A lone tryptophan, set in a loop among lysines and arginines, marks the site considered here on a metal dependent phosphohydrolase from Eubacteriales. The binder is a helical miniprotein of 85 residues. Every structure and outcome described is a computed prediction, and none rests on measurement.

Target sequence: MERFNYILNDEKYIDYLKRNKKFEENRRFCRHNLEHFLDVARIAQEINLEENLGFKKEIIYTTAILHDIGKSFQYENGTPHEIASWEIAKEILENYNFNEEEIELIEQGVLGHRNKLSDGFSLLIYRADKLSRLCISCNAIDECKWSNEKKNFKIYY

Starting binder: QTEEEKELKKIFKKMLPYLGEKELEYFKENGFDEDFMKFLKLQYRYFAKKYGLTSFKDFYDEDILKEFSKHFQYQFEDFYEDNYQ

Co-folded model of the target and the binder:
């Protein structure tokens, strides 16, 4: 978990978090902040352990805090947020001694986190992201037009 | 309405055979509302830049139109979540 904590304190990472916050300051619905990223990390790790998937905790947590870090660029100029997030992730990860195998997993997780038809590590991140919804406590629930199937009123992890 | 908006609407109408149920339902209910036009413009500009396309007429090619329609549908999930919540 050492490299993960170095990334959390990386100046570039913190600046991109602030950028997301700025672009979402007037958003009434789900936001893409560090609290959300850590929820995804914890849910993904719990699934990983319960299902014996064998992924490293540090890789799960690192992927989770990077997976939506580029959301502001999608708002601003239409770049798919998983692509923007991966470009940011590459810039940050090169400073923290991740090996090629670890980089490939993080890439799969970040680029594929929106794809319900994915498998392996990418599917783990997708599942955790969808399970992280806190519709129970959402202040905008009455205005939310998502189907009841997409809304999450139960906590499984 | 700008010339860009006219061309974007034309391209979108050519996409209709390739779009899914959510895109078609949104369009039926809302038409070319302000948020939808902004989304369409951003997707066009991103896709055109990525593939080196310099003209709206490039999108009349069926292969390009199909690939753009796939891109549009994938991005529409986020648009739907961001604006139809």
């Amino acid at each position: 978990m050492e490299r993960f904590n170095y990334i959390l304190n990386d100046e570039k990472y913190i600046d991109y978090l602030k950028r997301n916050k700025k672009f979402e300051e007037n958003r009434r619905f789900c936001r893409h902040n560090l609290e959300h990223f850590l929820d995804v990390a914890r849910i993904a790790q719990e699934i990983n352990l319960e299902e014996n998937l064998g992924f490293k905790k540090e890789i799960i947590y690192t992927t989770a805090i990077l997976h939506d870090i580029g959301k502001s660029f999608q708002y601003e100029n239409g770049t798919p947020h998983e692509i923007a997030s991966w470009e940011i992730a590459k810039e940050i990860l090169e400073n923290y001694n991740f090996n090629e195998e670890e980089i490939e997993l993080i890439e799969q997780g970040v680029l594929g986190h929106r794809n319900k038809l994915s498998d392996g590590f990418s599917l783990l991140i997708y599942r955790a992201d969808k399970l992280s919804r806190l519709c129970i406590s959402c202040n905008a629930i009455d205005e939310c037009k998502w189907s009841n199937e997409k809304k999450n009123f139960k906590i499984y992890y | 309405q700008t010339e860009e908006e006219k061309e974007l609407k034309k391209i979108f109408k050519k996409m209709l055979p390739y779009l899914g149920e959510k895109e078609l339902e949104y369009f039926k209910e809302n038409g070319f509302d302000e948020d939808f036009m902004k989304f369409l413009k951003l997707q066009y500009r991103y896709f055109a830049k990525k593939y080196g396309l310099t003209s709206f007429k490039d999108f009349y090619d069926e292969d390009i139109l199909k690939e753009f329609s796939k891109h549009f549908q994938y991005q529409f999930e986020d648009f739907y979540e961001d604006n139809y919540q």

At the outset, the binder's fifth helix presents Asp78, Glu81 and Asp82 to the target's basic side chains, with Glu81 lying against that tryptophan, Trp146. From the third helix, binder Leu42 and Tyr46 cover the target stretch from Asn77 to Pro80. Each step mutates the current lead, the best binder so far, and is judged against it.

Step 1 is p.Lys22Ala + p.Glu81Leu + p.Asp82Glu. Binder Lys22, in helix 2, sits near the like charge of target Lys150. Glu81 forms salt bridges with target Arg133 and Lys150, and Asp82 with target Arg27 and Lys71. The predicted effect is negative. No reliable pose emerges; losing the carboxylate at position 81 is a plausible cause, though the three mutations cannot be separated.

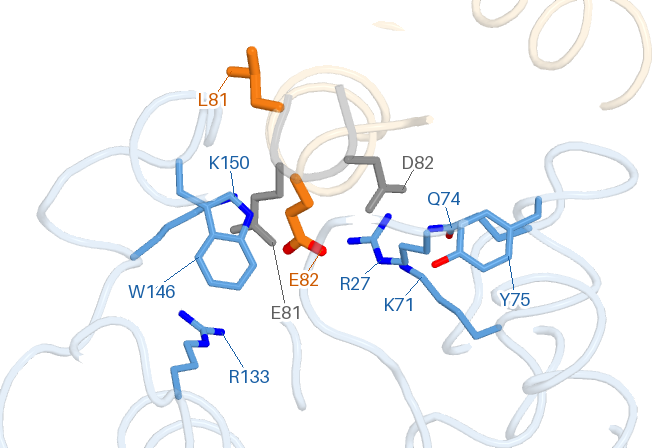
Binder p.Asp82Glu and p.Glu81Leu, with old side chains gray, new ones orange, and target residues including Arg27, Lys71, Arg133 and Trp146 blue. Dashes in these pictures mark polar contacts in a single prediction; the text goes by what most predictions agree on, which may be fewer bonds.

Step 2 is p.Lys57Ser + p.Gln75Met + p.Tyr80Glu. Binder Lys57, in helix 4, has no lasting contact. Gln75 hydrogen-bonds to target Gln74 and Arg114 and rests on Pro80, while binder Tyr80 grazes target Lys145, Trp146 and Lys150. Computed binding goes up sharply, and this becomes the current lead. Met75 lies against target Gln74 and Pro80, Glu80 pairs with target Lys150, and Ser57 stays out of contact. Binder Tyr74 also gains contacts with target Glu82 and Arg114. A flexible nonpolar chain probably suits the proline ring, and an acid the lysine, but the credit belongs to the set.

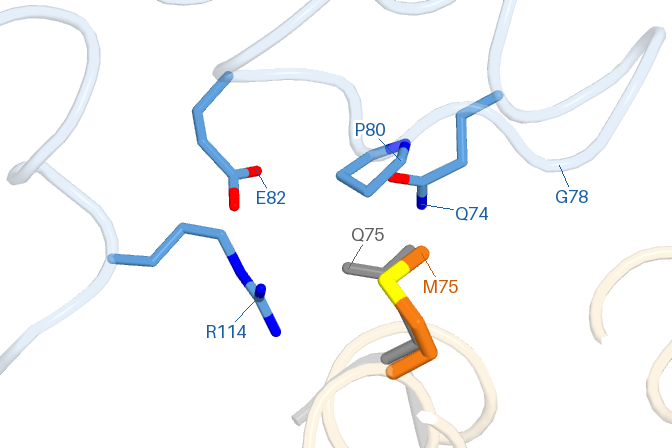
The p.Gln75Met mutation beside target Gln74, Pro80, Glu82 and Arg114.

Step 3 tries p.Met75Tyr + p.Asp78Thr. Met75 touches target Gln74 and Pro80; Asp78 hydrogen-bonds to target Gln74 and His81 and pairs with Arg114, despite the nearby negative charge of target Glu82. The combination is computed to be strongly unfavorable, and the binder cannot be placed with confidence. Threonine cannot replace the salt bridge, and a rigid ring may fit poorly where methionine can bend.

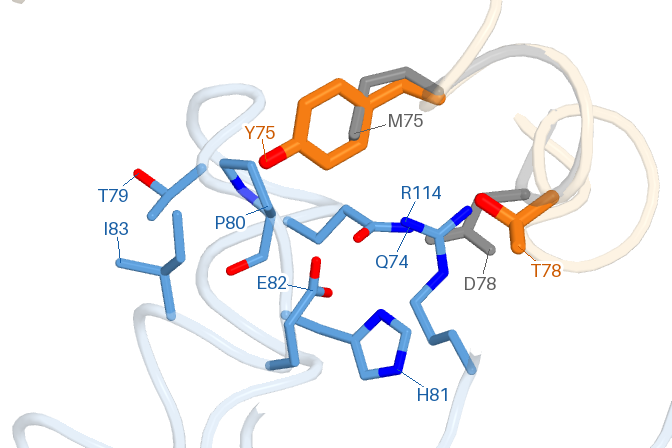
The variant with p.Asp78Thr and p.Met75Tyr laid onto the earlier pose, near target Gln74, Pro80, His81 and Arg114.

Step 4 makes p.Tyr74Lys + p.Glu80Tyr. Binder Tyr74 packs against and hydrogen-bonds to target Glu82 and Arg114, and binder Glu80 pairs with target Lys150. Computed binding goes down. Lys74 forms a salt bridge with target Glu82 but brings its charge close to Arg114, while Tyr80 trades the ion pair for packing on target Lys145. Neutral tyrosine may serve two oppositely charged neighbors better than lysine can, although either mutation could be responsible.

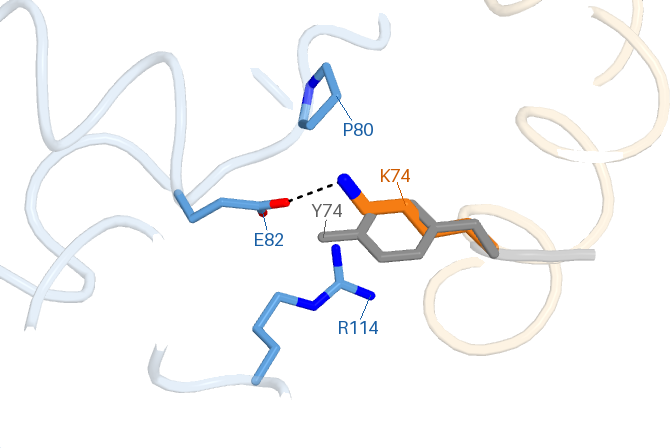
The p.Tyr74Lys mutation with target Pro80, Glu82 and Arg114.

Step 5, p.Tyr51Asn, alters a helix 3 residue with no persistent target contact. The predicted effect is roughly neutral, and the current lead stays. Asparagine likewise finds no partner on the target.

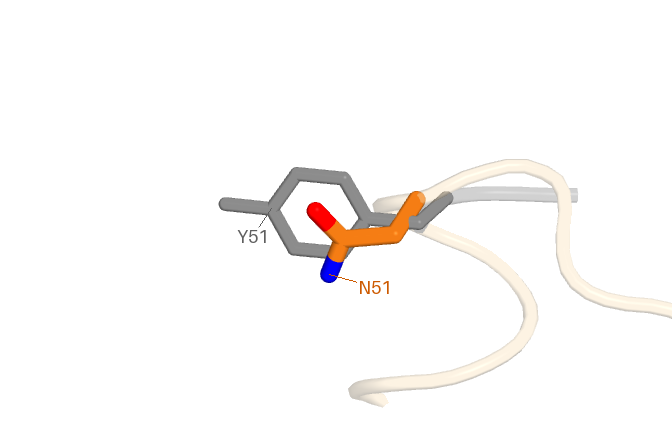
The p.Tyr51Asn site, with no target residue near enough to draw.

Step 6 is p.Tyr26Glu + p.Glu81Leu. Tyr26, in helix 2, brushes target Lys145; Glu81 lies on target Trp146 and makes a backbone hydrogen bond to it. The predicted effect is strongly negative, with no dependable pose. Leucine at 81 is shared with step 1, which suggests that a nonpolar group is a poor match for the basic residues around the tryptophan, though neither step isolates it.

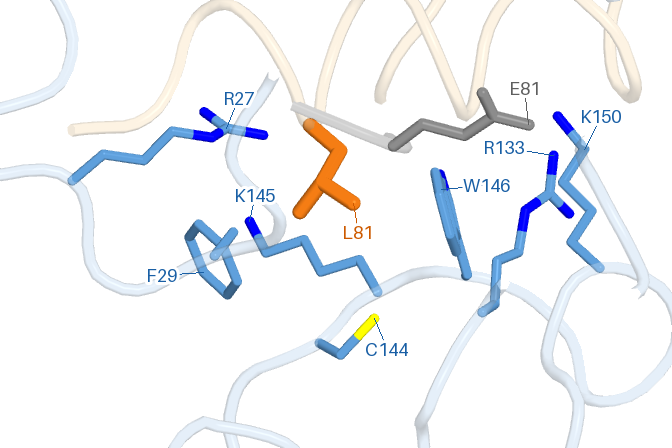
The p.Glu81Leu mutation among target Arg27, Arg133, Lys145, Trp146 and Lys150.

Step 7 is p.Asp82Asn. The aspartate pairs with target Lys71, hydrogen-bonds to Gln74, touches Tyr75 and makes a backbone hydrogen bond to Arg27. Computed binding goes up markedly, and the variant becomes the current lead. Asn82 keeps the backbone bond but now lies against target Phe29 and Cys144 and hydrogen-bonds to the backbone of Lys145. Unlike a carboxylate, an amide can donate hydrogen bonds, which may favor this alternative seat.

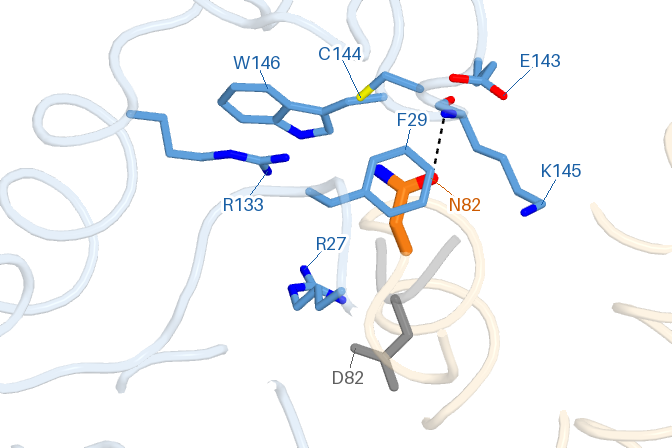
The p.Asp82Asn mutation beside target Arg27, Phe29, Cys144 and Lys145.

Step 8 applies p.Tyr51Asn to this new background, where Tyr51 still has no regular partner on the target. The mutation is computed to be strongly unfavorable. Asn51 makes no contact either, and the interface shifts elsewhere, with binder Leu42 leaving target Gly78 and binder Glu80 pairing with target Lys150. These contacts do not explain the contrast with step 5.

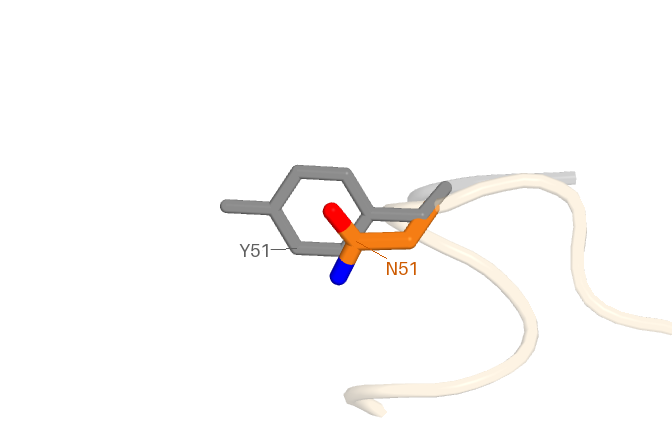
Binder p.Tyr51Asn, with no target residue within drawing range.

Step 9 combines p.Lys50Glu + p.Asn82Asp. Lys50, in helix 3, has no stable contact, and Asn82 sits against target Phe29, Cys144 and the Lys145 backbone. The predicted effect is positive, and both mutations pass into the current lead. Asp82 recovers target Lys71, and binder Glu77 gains a salt bridge with target Arg114. The result differs from the step 2 design only by Glu50, which has no steady contact itself. It may help through longer-range attraction to a basic site, so the gain need not mean that aspartate outperforms asparagine.

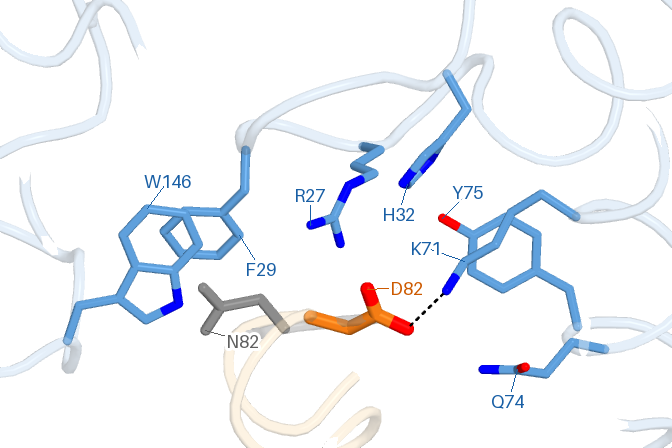
The p.Asn82Asp mutation with target Arg27, Lys71, Gln74 and Tyr75.

Step 10 is p.Tyr46Ser + p.Glu80Arg + p.Glu81Val. Tyr46 covers target Gly78, Thr79 and Pro80. Both glutamates make backbone hydrogen bonds to target Trp146, and Glu81 now pairs with target Lys130, Arg133 and Lys150. Computed binding goes down steeply, and the pose becomes uncertain. Likely contributors are the lost aromatic surface and the removal of two acids, one replaced by a cation, beside a positive patch.

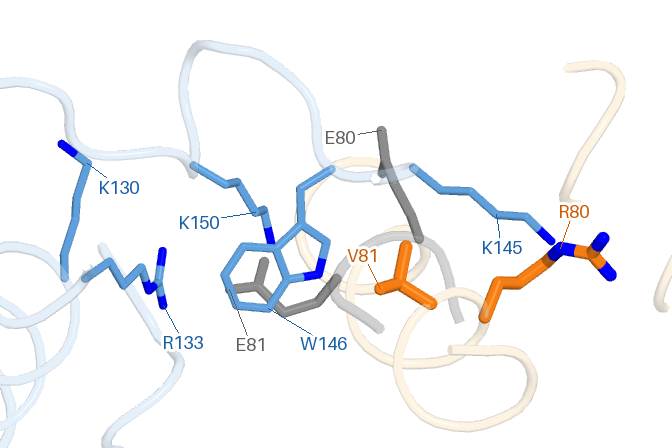
Binder p.Glu81Val and p.Glu80Arg near target Lys130, Arg133, Trp146 and Lys150.

Step 11, p.Asp82Trp, replaces the residue that pairs with target Lys71 and bonds through the backbone to Arg27. The predicted effect is large and negative. Trp82 lies against target Gln74 and Gly78 instead, while binder Asp78 loses target Gln74 and binder Glu77 loses target Arg114. The bulky indole appears to find room at the expense of the neighboring polar network.

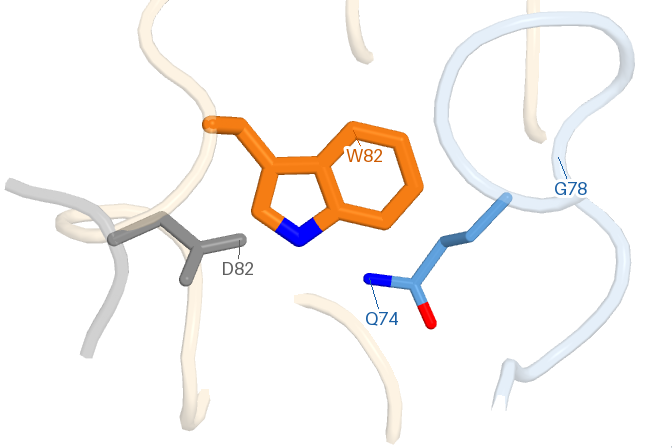
The p.Asp82Trp mutation by target Gln74 and Gly78, with the old binder laid onto the new pose.

Step 12 is p.Glu81Asp, at the glutamate that rests on target Trp146 and reaches Lys130, Arg133 and Lys150. It is computed to be highly unfavorable. Aspartate retains the backbone bond and the Lys150 pairing, but loses the other two salt bridges and the packing on tryptophan. Since the charge is unchanged, reach is the likely issue: one extra methylene seems to let glutamate lie along the ring and meet all three cations.

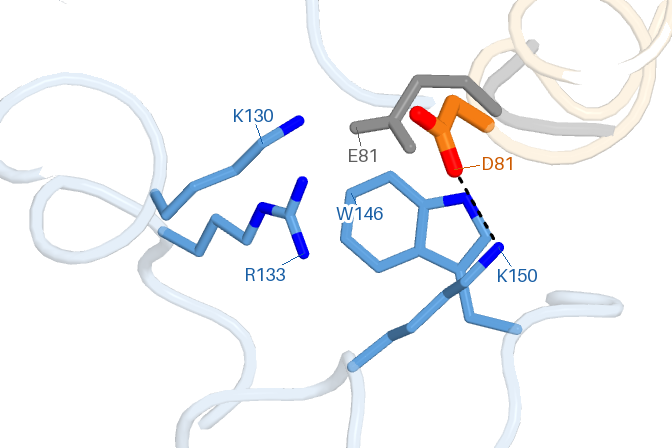
The p.Glu81Asp mutation with target Lys130, Arg133, Trp146 and Lys150.

Step 13 makes p.His71Val + p.Asp82Gln in helix 5. His71 only skims target Pro80, and Asp82 engages target Lys71 and Arg27. Computed binding goes down substantially. Val71 has no lasting contact, while Gln82 gives up Lys71 for target Phe29, Cys144, Lys145 and Trp146, much as asparagine does in step 7. Those contacts alone therefore do not explain the loss. The longer amide may displace the helix, as binder Met75 and Asp78 stop packing on target Gln74, but valine could also contribute.

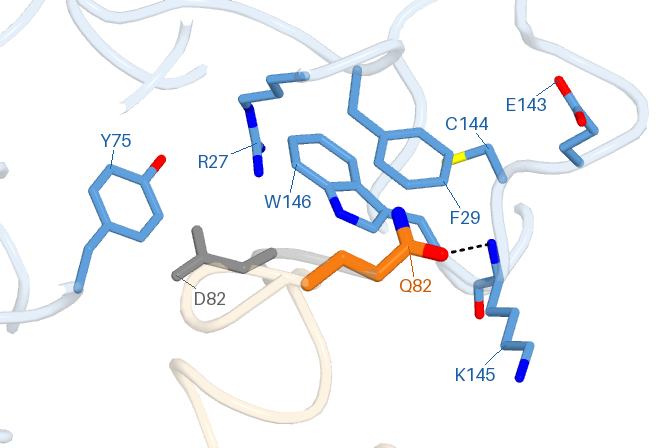
The p.Asp82Gln mutation beside target Arg27, Phe29, Cys144, Lys145 and Trp146.

Step 14 is p.Tyr46Glu + p.Tyr74Asn + p.Asn83Ile. Tyr46 covers target Gly78 to Pro80, and Tyr74 spans target Glu82 and Arg114. Asn83, in the binder's terminal loop, touches target Phe29 and Cys144 and hydrogen-bonds to the Lys145 backbone. The predicted effect is severely negative, and no trustworthy pose results. Two aromatic rings and a hydrogen-bonding amide leave their positions together, and any of these losses might matter.

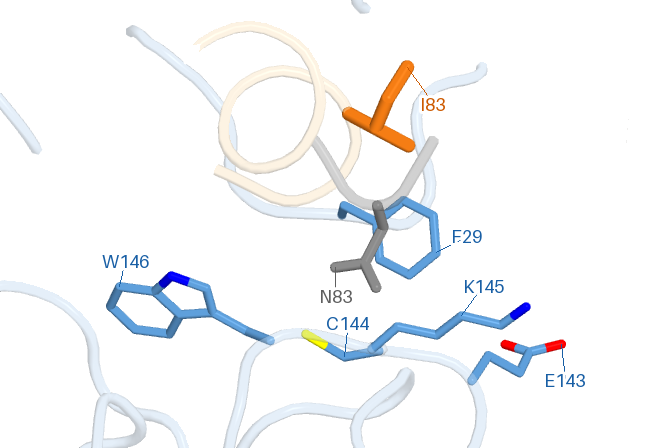
The p.Asn83Ile mutation near target Phe29, Cys144 and Lys145.

Step 15, p.Glu80Gln, changes a residue whose only steady contact in the current lead is a backbone hydrogen bond to target Trp146. Computed binding goes down sharply. That bond survives, but binder Glu77 loses its salt bridge to target Arg114, and binder Glu81 its bridge to target Lys130. As glutamine is nearly the same shape, the negative charge probably matters here even without a persistent ion pair.

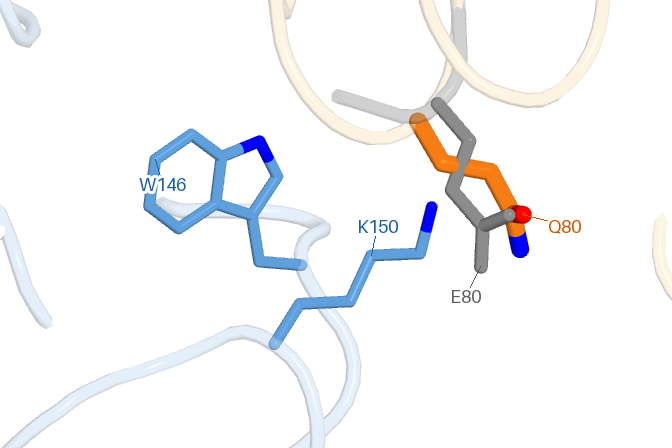
The p.Glu80Gln mutation with target Trp146 and Lys150.

Step 16 is p.Lys14Glu + p.Ser57Lys + p.Glu80Leu. Lys14, in helix 1, and Ser57 have no regular target partners; Glu80 has its backbone bond to target Trp146. The set is computed to be very unfavorable. Leu80 makes only glancing contact with target Trp146 and Lys150, and binder Glu77 switches from target Arg114 to Lys150. This fits a preference for an acid at 80, without excluding effects of the other mutations.

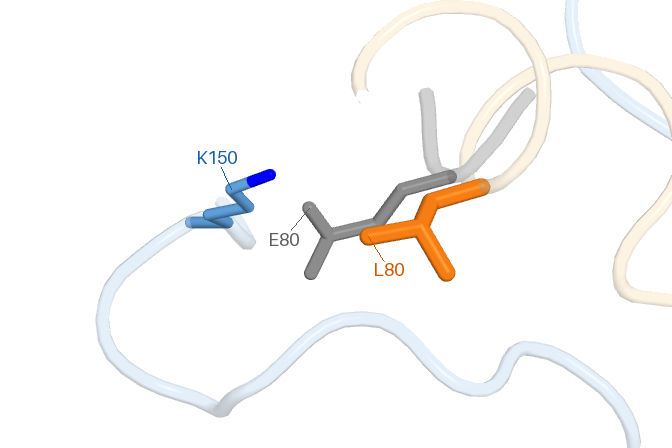
The p.Glu80Leu mutation beside target Lys150.

Step 17 pairs p.Tyr46Leu + p.Asn83Trp. Tyr46 lies over target Gly78, Thr79 and Pro80, and Asn83 against target Phe29, Cys144 and the Lys145 backbone. The predicted effect is strongly negative, leaving the binder's placement unresolved. Leucine may cover the loop less well than a flat ring, or tryptophan may be too large for the asparagine's niche.

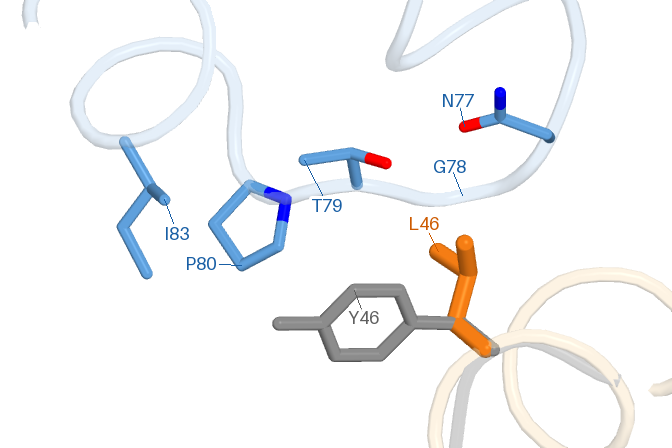
The variant with p.Tyr46Leu laid onto the earlier pose, near target Asn77, Gly78, Thr79 and Pro80.

Step 18 is p.Leu16Ile + p.Asp61Lys + p.Lys66Glu, in helix 1, a loop and helix 5 respectively. None of the three residues holds a target contact. Computed binding goes down greatly. The replacements make no steady contacts either, so the interface offers no explanation; an effect on the binder's own fold is possible.

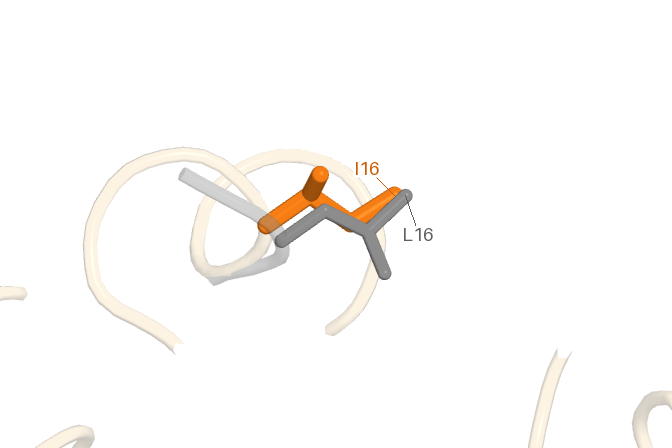
The p.Leu16Ile site, with no target residue close enough to show.

The best design overall is the lead from step 9, carrying p.Lys50Glu + p.Lys57Ser + p.Gln75Met + p.Tyr80Glu. Its predicted binding is far better than that of the starting binder, and its interface is modelled with confidence.

Final binder: QTEEEKELKKIFKKMLPYLGEKELEYFKENGFDEDFMKFLKLQYRYFAKEYGLTSFSDFYDEDILKEFSKHFQYMFEDFEEDNYQ

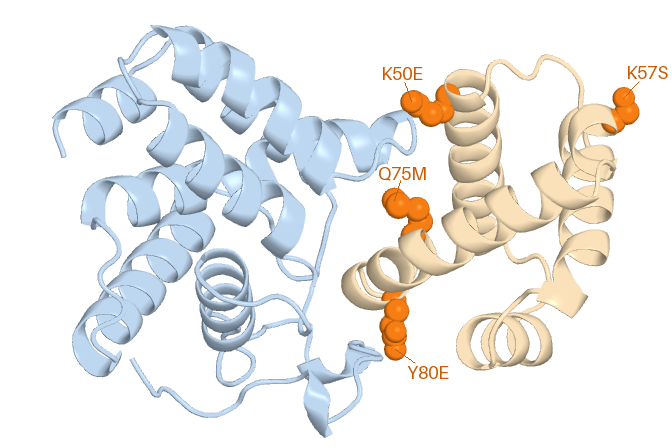
The whole final complex, with the target pale blue, the binder pale orange and side chains that differ from the start as orange spheres.

Against this target, the predictions favor an acidic helix with side chains of well-matched length. Binder position 81 calls for glutamate, long enough to lie on target Trp146 and reach Lys130, Arg133 and Lys150, and position 80 favors glutamate over its neutral amide. Position 82 suits a short polar residue, either aspartate facing target Lys71 or asparagine facing target Phe29 and Cys144. Binder Glu77 and Asp78 pair with target Arg114.

Around these charges, the favored design places Tyr74 against target Glu82 and Arg114, Met75 on target Gln74 and Pro80, Tyr46 over the target's Gly78 to Pro80 loop, and Asn83 at the backbone of target Lys145. Support for these four comes only from combined mutations. The predictions argue against shortening binder Glu81, removing the charge at 80 or 81, and enlarging residue 82. They also caution against assuming that positions away from the interface can be changed freely.